The target is a bacterial YhcG N-terminal domain-containing protein.

Target sequence: MTELVPASLLTDIRRMIDSARARAAAAVNAELILLYWQVGRRIRDDVLGGQRVGYGQQILPALARQLRAEYGQGWSEQQLRHCIRAAEVFPDEHCSTGDAYGH

Starting binder: SDEESVAEIKRLQDEMEELIDAGDWKAADAAIGKIHRRLEKRLGRDDEETLQLWDRFYKLVYKFFKNRREAMEKAAQ

Computed backbone of the complex, before any changes:
């Protein structure tokens, strides 16, 4: 019994939640590309912050194998290299997830 | 053919930009998927044309998020 909650409030919030879920689902391809950019940036930051020369060259094949095993064929070493290239071309806040999706 | 594949990617990129400009986010996202699948078949190619296709693709995806965010902010006012 939730009679203390106005029905219109609950209805409006439900519609807001459903709408947000539909927008996310309707943009699944854009979100995948954004994810690739984020992954590329994270690898690039790790390489730039790492203490060893060639760190990124050493980890990419292993990382790709691990990601392919868990998430599918789209996670090739070549795809990871393209992710890094995208992060290098667009390193600024224009592609940042913090501004677009908040957390 | 390879020439036909490149031409189709360019056509889809033109279409994607038009859909973004029109604010048709669902159709624009469908175009993103089509373009990405075609570009994935060209992974490992370093020819200038393939690299330019990727470059434009990333710029269009950025435009998609930017324009959609601006439209949502405007609608929330």
């Amino acid at each position: 019994m939730t009679e203390l909650v106005p029905a219109s409030l609950l209805t409006d919030i439900r519609r807001m939640i459903d709408s947000a879920r539909a927008r996310a689902a309707a943009a699944v391809n854009a979100e995948l590309i954004l994810l690739y950019w984020q992954v590329g940036r994270r690898i690039r930051d790790d390489v730039l912050g790492g203490q060893r020369v060639g760190y990124g060259q050493q980890i990419l094949p292993a990382l790709a194998r691990q990601l392919r095993a868990e998430y599918g064929q789209g996670w090739s070493e070549q795809q990871l290299r393209h992710c890094i290239r995208a992060a290098e071309v667009f390193p600024d806040e224009h592609c940042s997830t913090g501004d677009a999706y908040g957390h | 053919s390879d020439e036909e594949s490149v031409a189709e990617i360019k056509r889809l990129q033109d279409e994607m930009e038009e859909l973004i400009d029109a604010g048709d986010w669902k159709a624009a996202d469908a175009a993103i998927g089509k373009i990405h699948r075609r570009l994935e078949k060209r992974l490992g190619r370093d020819d200038e044309e393939t690299l330019q296709l990727w470059d434009r693709f990333y710029k269009l995806v950025y435009k998609f998020f930017k324009n959609r965010r601006e439209a949502m902010e405007k609608a929330a006012q």

All structures here are modeled, so every effect on binding is a prediction rather than a measurement.

## Round 1: Ile32 and Trp54

The binder gets serine in place of Ile32 on helix 2 and histidine in place of Trp54 on helix 3. Ile32 rests against the target's Asn29 and Ala30, and Trp54 against its His82.

The variant ranks worse than the starting design, and its position on the target is uncertain. Both side chains become smaller and more polar, so lost packing is plausible, though either could be responsible.

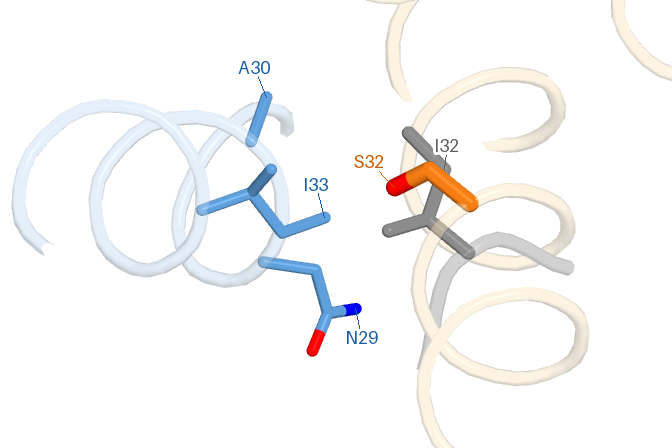
Serine (orange) in place of Ile32 (gray), with target Asn29, Ala30 and Ile33 in blue. These views use one predicted model apiece and draw its polar contacts as dashes; some don't hold up in repeat predictions, and the text doesn't count them.

## Round 2: Asp29 and Glu40

Helix 2 takes phenylalanine in place of Asp29 and lysine in place of Glu40. Asp29 hydrogen-bonds to the target's Asn29 and to the backbone of its Val28, Asn29 and Ala30, while Glu40 only grazes target Gln79.

This pair comes out far behind in the prediction, with no reliable placement. Aspartate suits the exposed backbone NH groups at the start of a target helix, and phenylalanine cannot replace those bonds, making it the likelier culprit.

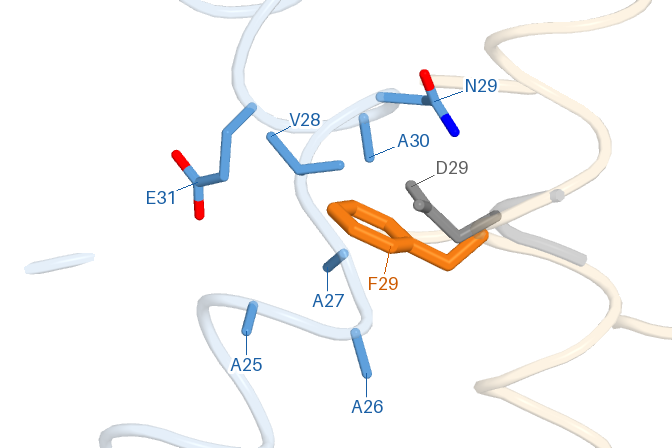
Phenylalanine in place of Asp29, overlaid on the earlier pose, with target Ala25 through Glu31.

## Round 3: Tyr58 and Tyr62

On helix 3, phenylalanine goes in place of both Tyr58 and Tyr62. The first tyrosine touches target Ile33, Ala86 and Phe90, the second target His94 and Cys95.

The design scores above the start and becomes the running best. Phe58 keeps the old partners and adds target Tyr36 and Trp37, while Phe62 meets target Trp37, Phe90, Glu93 and Cys95. Target Arg85 also gains packing from binder Leu51 and a salt bridge with binder Asp55. Shedding the hydroxyls probably lets the rings settle into this largely nonpolar patch.

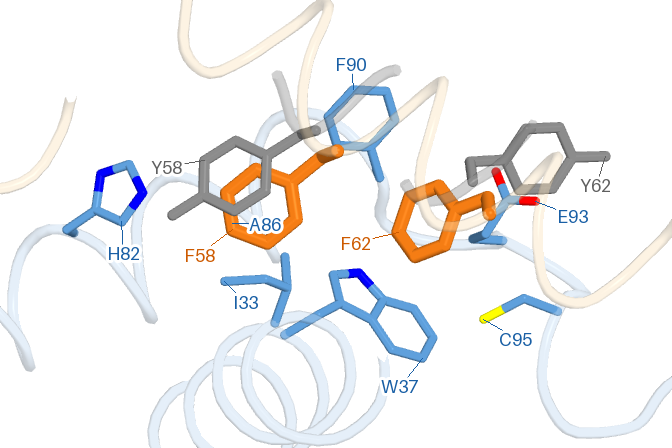
Phenylalanine in place of Tyr58 and Tyr62, with target residues including Ile33, Trp37 and Phe90.

## Round 4: Asp55 and Phe62

Next come tryptophan in place of Asp55, the partner of target Arg85, and methionine in place of Phe62, which lies against target Trp37, Phe90, Glu93 and Cys95.

Together they are predicted to destabilize the complex. Trp55 reaches target Val89 and Phe90 but forfeits the salt bridge, and Met62 touches only target Thr97. Losing the charge pair, the aromatic packing or both could explain it.

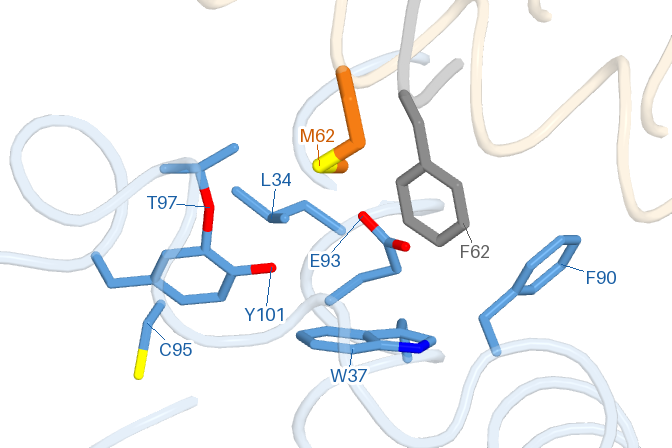
Methionine in place of Phe62, with target residues including Trp37, Phe90 and Thr97.

## Round 5: Ile32 and Phe65

Serine in place of Ile32, beside target Asn29 and Ala30, now comes with asparagine in place of Phe65, a helix 3 residue covering target Ala30, Glu31 and Leu34.

The variant scores far below the running best and has no dependable pose. Removing two hydrophobic neighbors of target Ala30 at once may be too much.

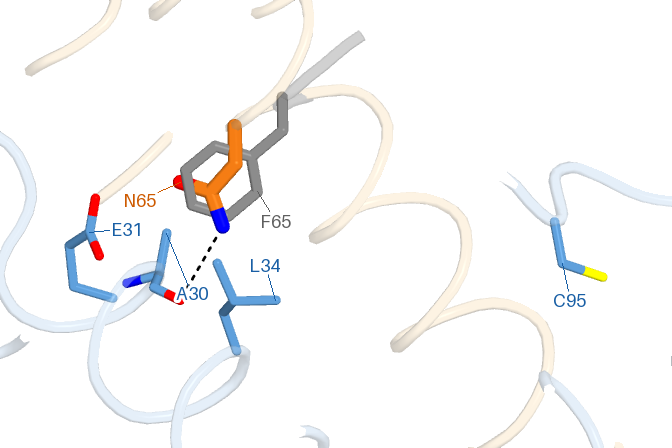
Asparagine in place of Phe65, with target Ala30, Glu31, Leu34 and Cys95.

## Round 6: Asp29 and Phe57

This round puts tyrosine in place of Asp29, which bonds to the target backbone, and leucine in place of Phe57, which leans on target Ile33 from helix 3.

It ranks far worse. Leu57 still reaches Ile33, but Tyr29 lies against target Ala26, Ala27 and Ala30 without the hydrogen bonds, and binder Ile32 and Phe64 lose contacts nearby. That points toward position 29.

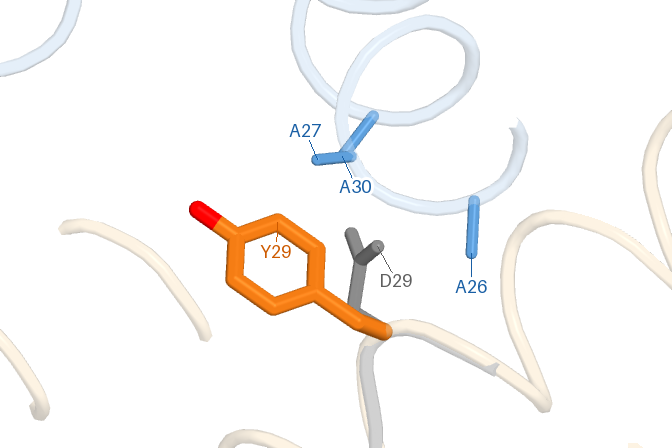
Tyrosine in place of Asp29, the old binder overlaid on the new pose, with target Ala26, Ala27 and Ala30.

## Round 7: Leu43 and Phe65

The substitutions are asparagine in place of Leu43, a loop residue touching target His82, and leucine in place of Phe65, over target Ala30, Glu31 and Leu34.

The prediction is essentially level, and neither is kept. Asn43 touches target Gln78 and hydrogen-bonds to His82, while Leu65 retains Ala30 and Leu34. A ring at position 65 appears optional.

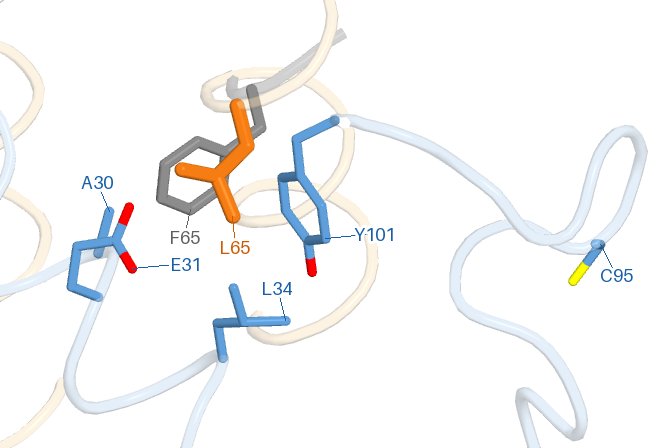
Leucine in place of Phe65, with target residues including Ala30, Glu31 and Leu34.

## Round 8: Phe57 and Lys59

Helix 3 receives leucine in place of Phe57 and alanine in place of Lys59. The old residues contact target Ile33 and Phe90, respectively.

The pair comes out ahead in the prediction and is carried forward. Both smaller residues keep those partners. Binder Trp54 gains a hydrogen bond to target His82, and binder Asp55 and Val61 reach target Val89 and Ala30, respectively. Trimming bulk may seat the helix better, though neither substitution can be credited alone.

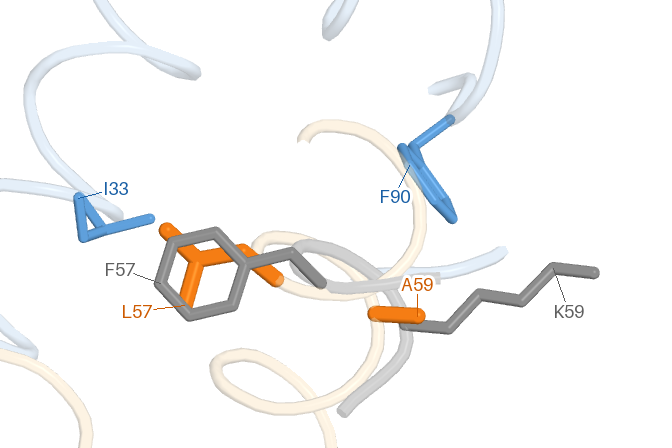
Alanine in place of Lys59 and leucine in place of Phe57, with target Ile33 and Phe90.

## Round 9: Trp54 and Lys66

Here helix 3 has glutamine in place of Trp54 and tyrosine in place of Lys66. Trp54 presses against and hydrogen-bonds to target His82, whereas Lys66 has no consistent target partner.

The result falls far below the running best, with no trustworthy placement. Glutamine can hydrogen-bond but, like histidine in round 1, lacks the broad indole surface, which may be what matters.

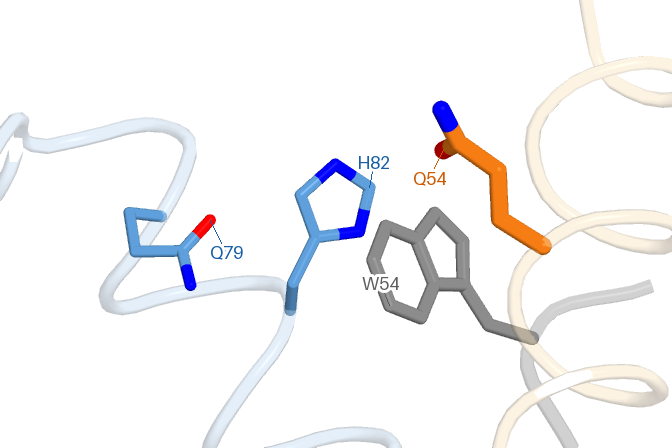
Glutamine in place of Trp54, with target Gln79 and His82.

## Round 10: Leu43 and Arg68

Methionine goes in place of Leu43, now nestled against target Gln78, Gln79 and His82, and valine in place of Arg68, which brushes target Ala27 from helix 3.

These are predicted to destabilize the complex greatly. Met43 keeps Gln78 and His82, Val68 makes no lasting contact, and binder Trp54 loses its hydrogen bond. Such modest changes do not fully explain so large a drop.

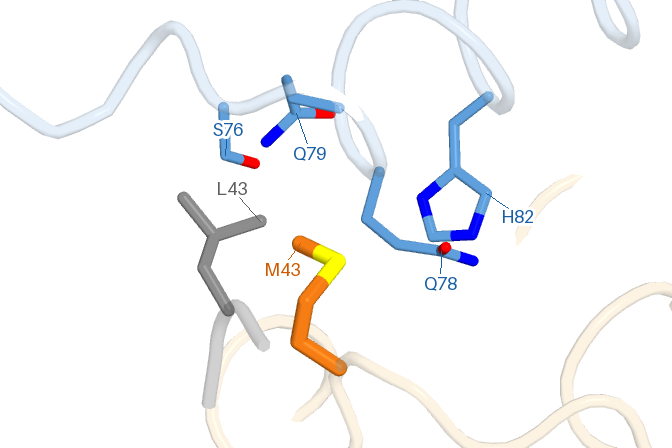
Methionine in place of Leu43, with target Ser76, Gln78, Gln79 and His82.

## Round 11: Glu40 and Asp55

The binder takes valine in place of Glu40, which skims target Tyr36 and Gln79, and glutamate in place of Asp55, which pairs with target Arg85 and touches Val89.

This version ranks worse. Val40 just grazes Gln79, and Glu55 keeps Val89 but loses the salt bridge. Its charge is unchanged, so the extra methylene probably misplaces the carboxylate, although Val40 may share the blame.

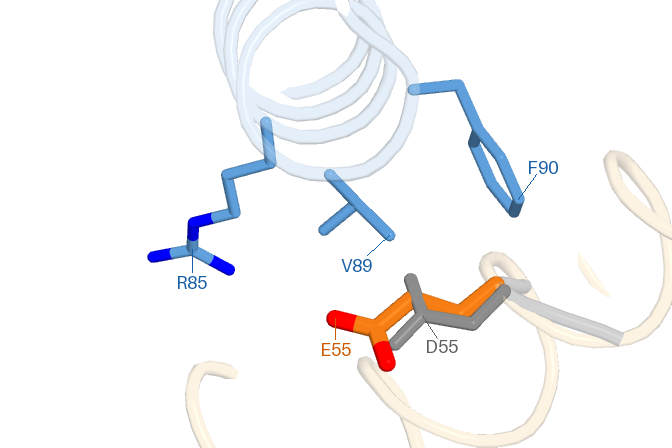
Glutamate in place of Asp55, with target Arg85, Val89 and Phe90.

## Round 12: Arg45 and Leu51

The loop gets proline in place of Arg45, which lightly touches target His82, and helix 3 gets aspartate in place of Leu51, which lies along target Arg85.

Predicted to stabilize the complex, both enter the running best. Asp51 adds a salt bridge to Arg85. Pro45 has no regular target contact, but binder Gly44 and Asp46 now hydrogen-bond to target Gln78, and binder Glu40 to target Gln79. Proline may organize the loop, and the more negative charge may suit Arg85.

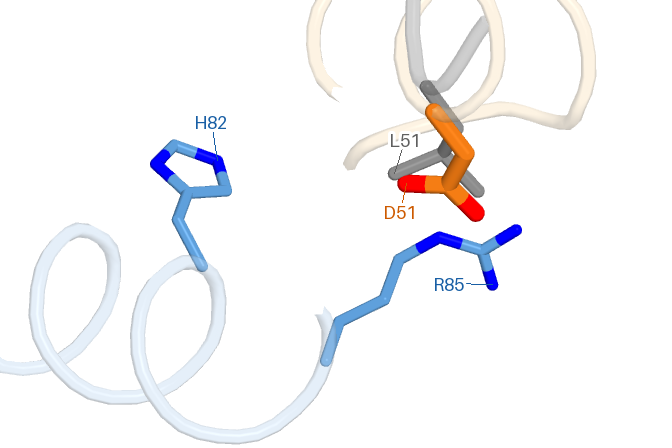
Aspartate in place of Leu51, with target His82 and Arg85.

## Round 13: Asp51 and Phe65

Leucine returns in place of Asp51, the new partner of target Arg85, alongside threonine in place of Phe65, which covers target Ala30, Glu31 and Leu34.

The variant roughly ties, so the running best stands. Leu51 touches Arg85 without a salt bridge, and Thr65 only brushes target Leu34 and Ser96. New contacts, including binder Val61 with target Leu34, may compensate, but neither old residue looks essential.

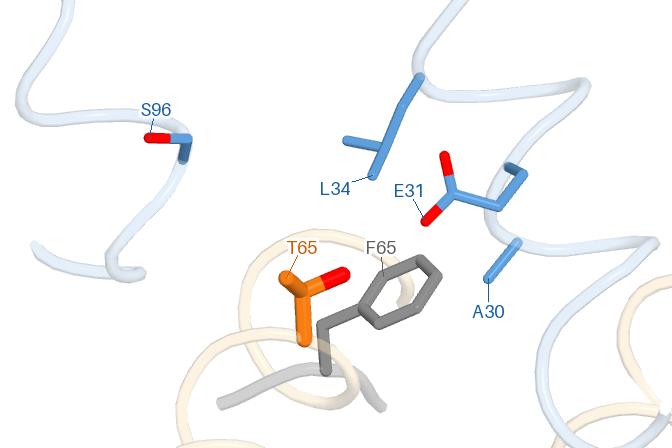
Threonine in place of Phe65, with target Ala30, Glu31, Leu34 and Ser96.

## Round 14: Ile32 and Phe58

This pair is arginine in place of Ile32, next to target Asn29 and Ala30, and isoleucine in place of Phe58, among target Ile33, Tyr36, Trp37, Ala86 and Phe90.

It lands far behind in the prediction, and the pose is unresolved. A long charged chain may not fit at position 32, and isoleucine may underfill the ring's space.

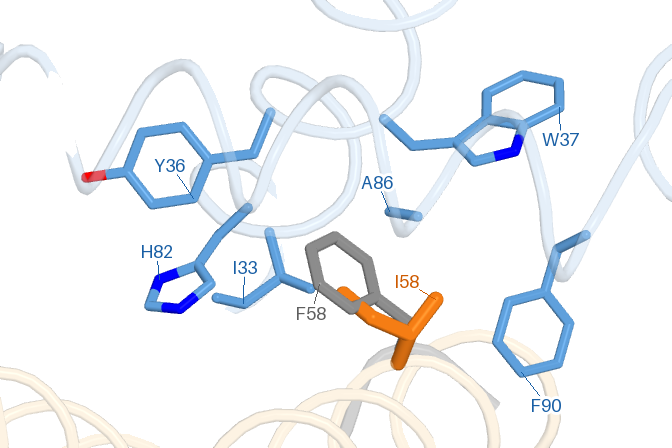
Isoleucine in place of Phe58, with target residues including Ile33, Tyr36, Trp37 and Phe90.

## Round 15: Asp29 and Gly33

Helix 2 carries tyrosine in place of Asp29, the partner of the target backbone, and arginine in place of Gly33, which scarcely meets target Asn29.

The design scores below the running best. Arg33 spreads over target Ala25, Ala26 and Asn29, while Tyr29 again packs without hydrogen bonding. The added contacts apparently cannot make up for the aspartate's bonds.

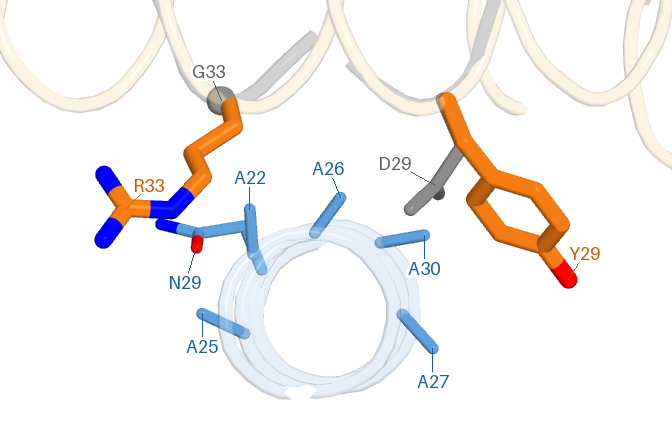
Tyrosine in place of Asp29 and arginine in place of Gly33, the old binder overlaid on the new pose, with target residues including Ala26, Ala27 and Asn29.

## Round 16: His36 and Asp51

Arginine goes in place of His36 on helix 2, and leucine in place of Asp51. His36 touches target Leu32, Ile33 and Tyr36, hydrogen-bonding to that tyrosine, while Asp51 pairs with target Arg85.

The ranking hardly moves, and neither substitution is kept. Arg36 holds Leu32 and Ile33 but loses Tyr36, and Leu51 simply rests against Arg85. Neither lost polar interaction seems decisive.

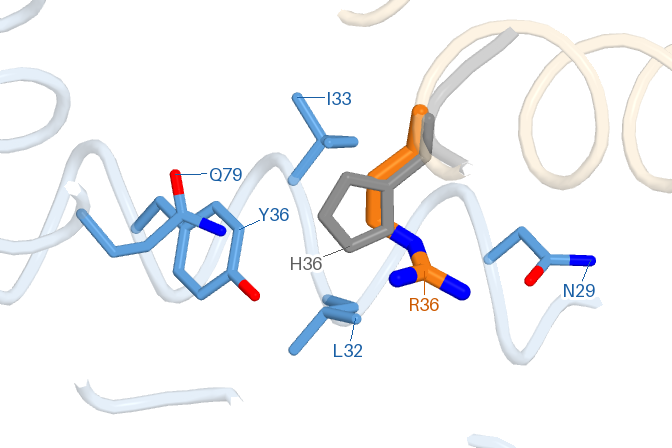
Arginine in place of His36, with target residues including Leu32, Ile33 and Tyr36.

## What this target wants

The best design overall comes from round 12. It carries Pro45, Asp51, Leu57, Phe58, Ala59 and Phe62, ranks far better than the start, and has a confidently predicted interface.

Final binder: SDEESVAEIKRLQDEMEELIDAGDWKAADAAIGKIHRRLEKRLGPDDEETDQLWDRLFALVFKFFKNRREAMEKAAQ

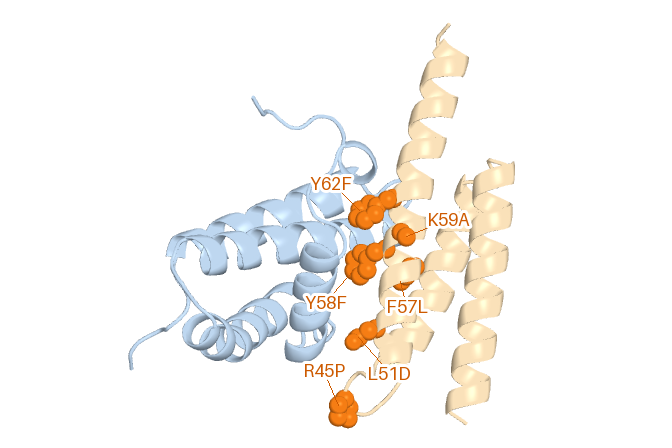
The final complex, with the target pale blue, the binder pale orange and side chains that differ from the start as orange spheres.

On binder helix 2, the predictions favor aspartate at position 29, bonding to the target backbone, with hydrophobic Ile32 beside it. On helix 3, they favor phenylalanines at 58 and 62 against the patch around target Trp37 and Phe90, accompanied by the smaller Leu57 and Ala59. They also favor binder Trp54 against target His82, and a short acid, Asp55, facing target Arg85.

Binder Pro45 and Asp51 are favored as a pair, although variants that restore Leu51 rank about level, so that salt bridge may contribute little. Positions 36 and 65 also appear to tolerate some change.

The predictions argue against aromatics at binder position 29, serine or arginine at 32, smaller polar residues at 54, longer side chains at 55, and giving up the rings at 58 or 62. Because every substitution comes with a partner, these preferences are inferences, best supported at positions 29, 32, 54 and 55, where different replacements point the same way.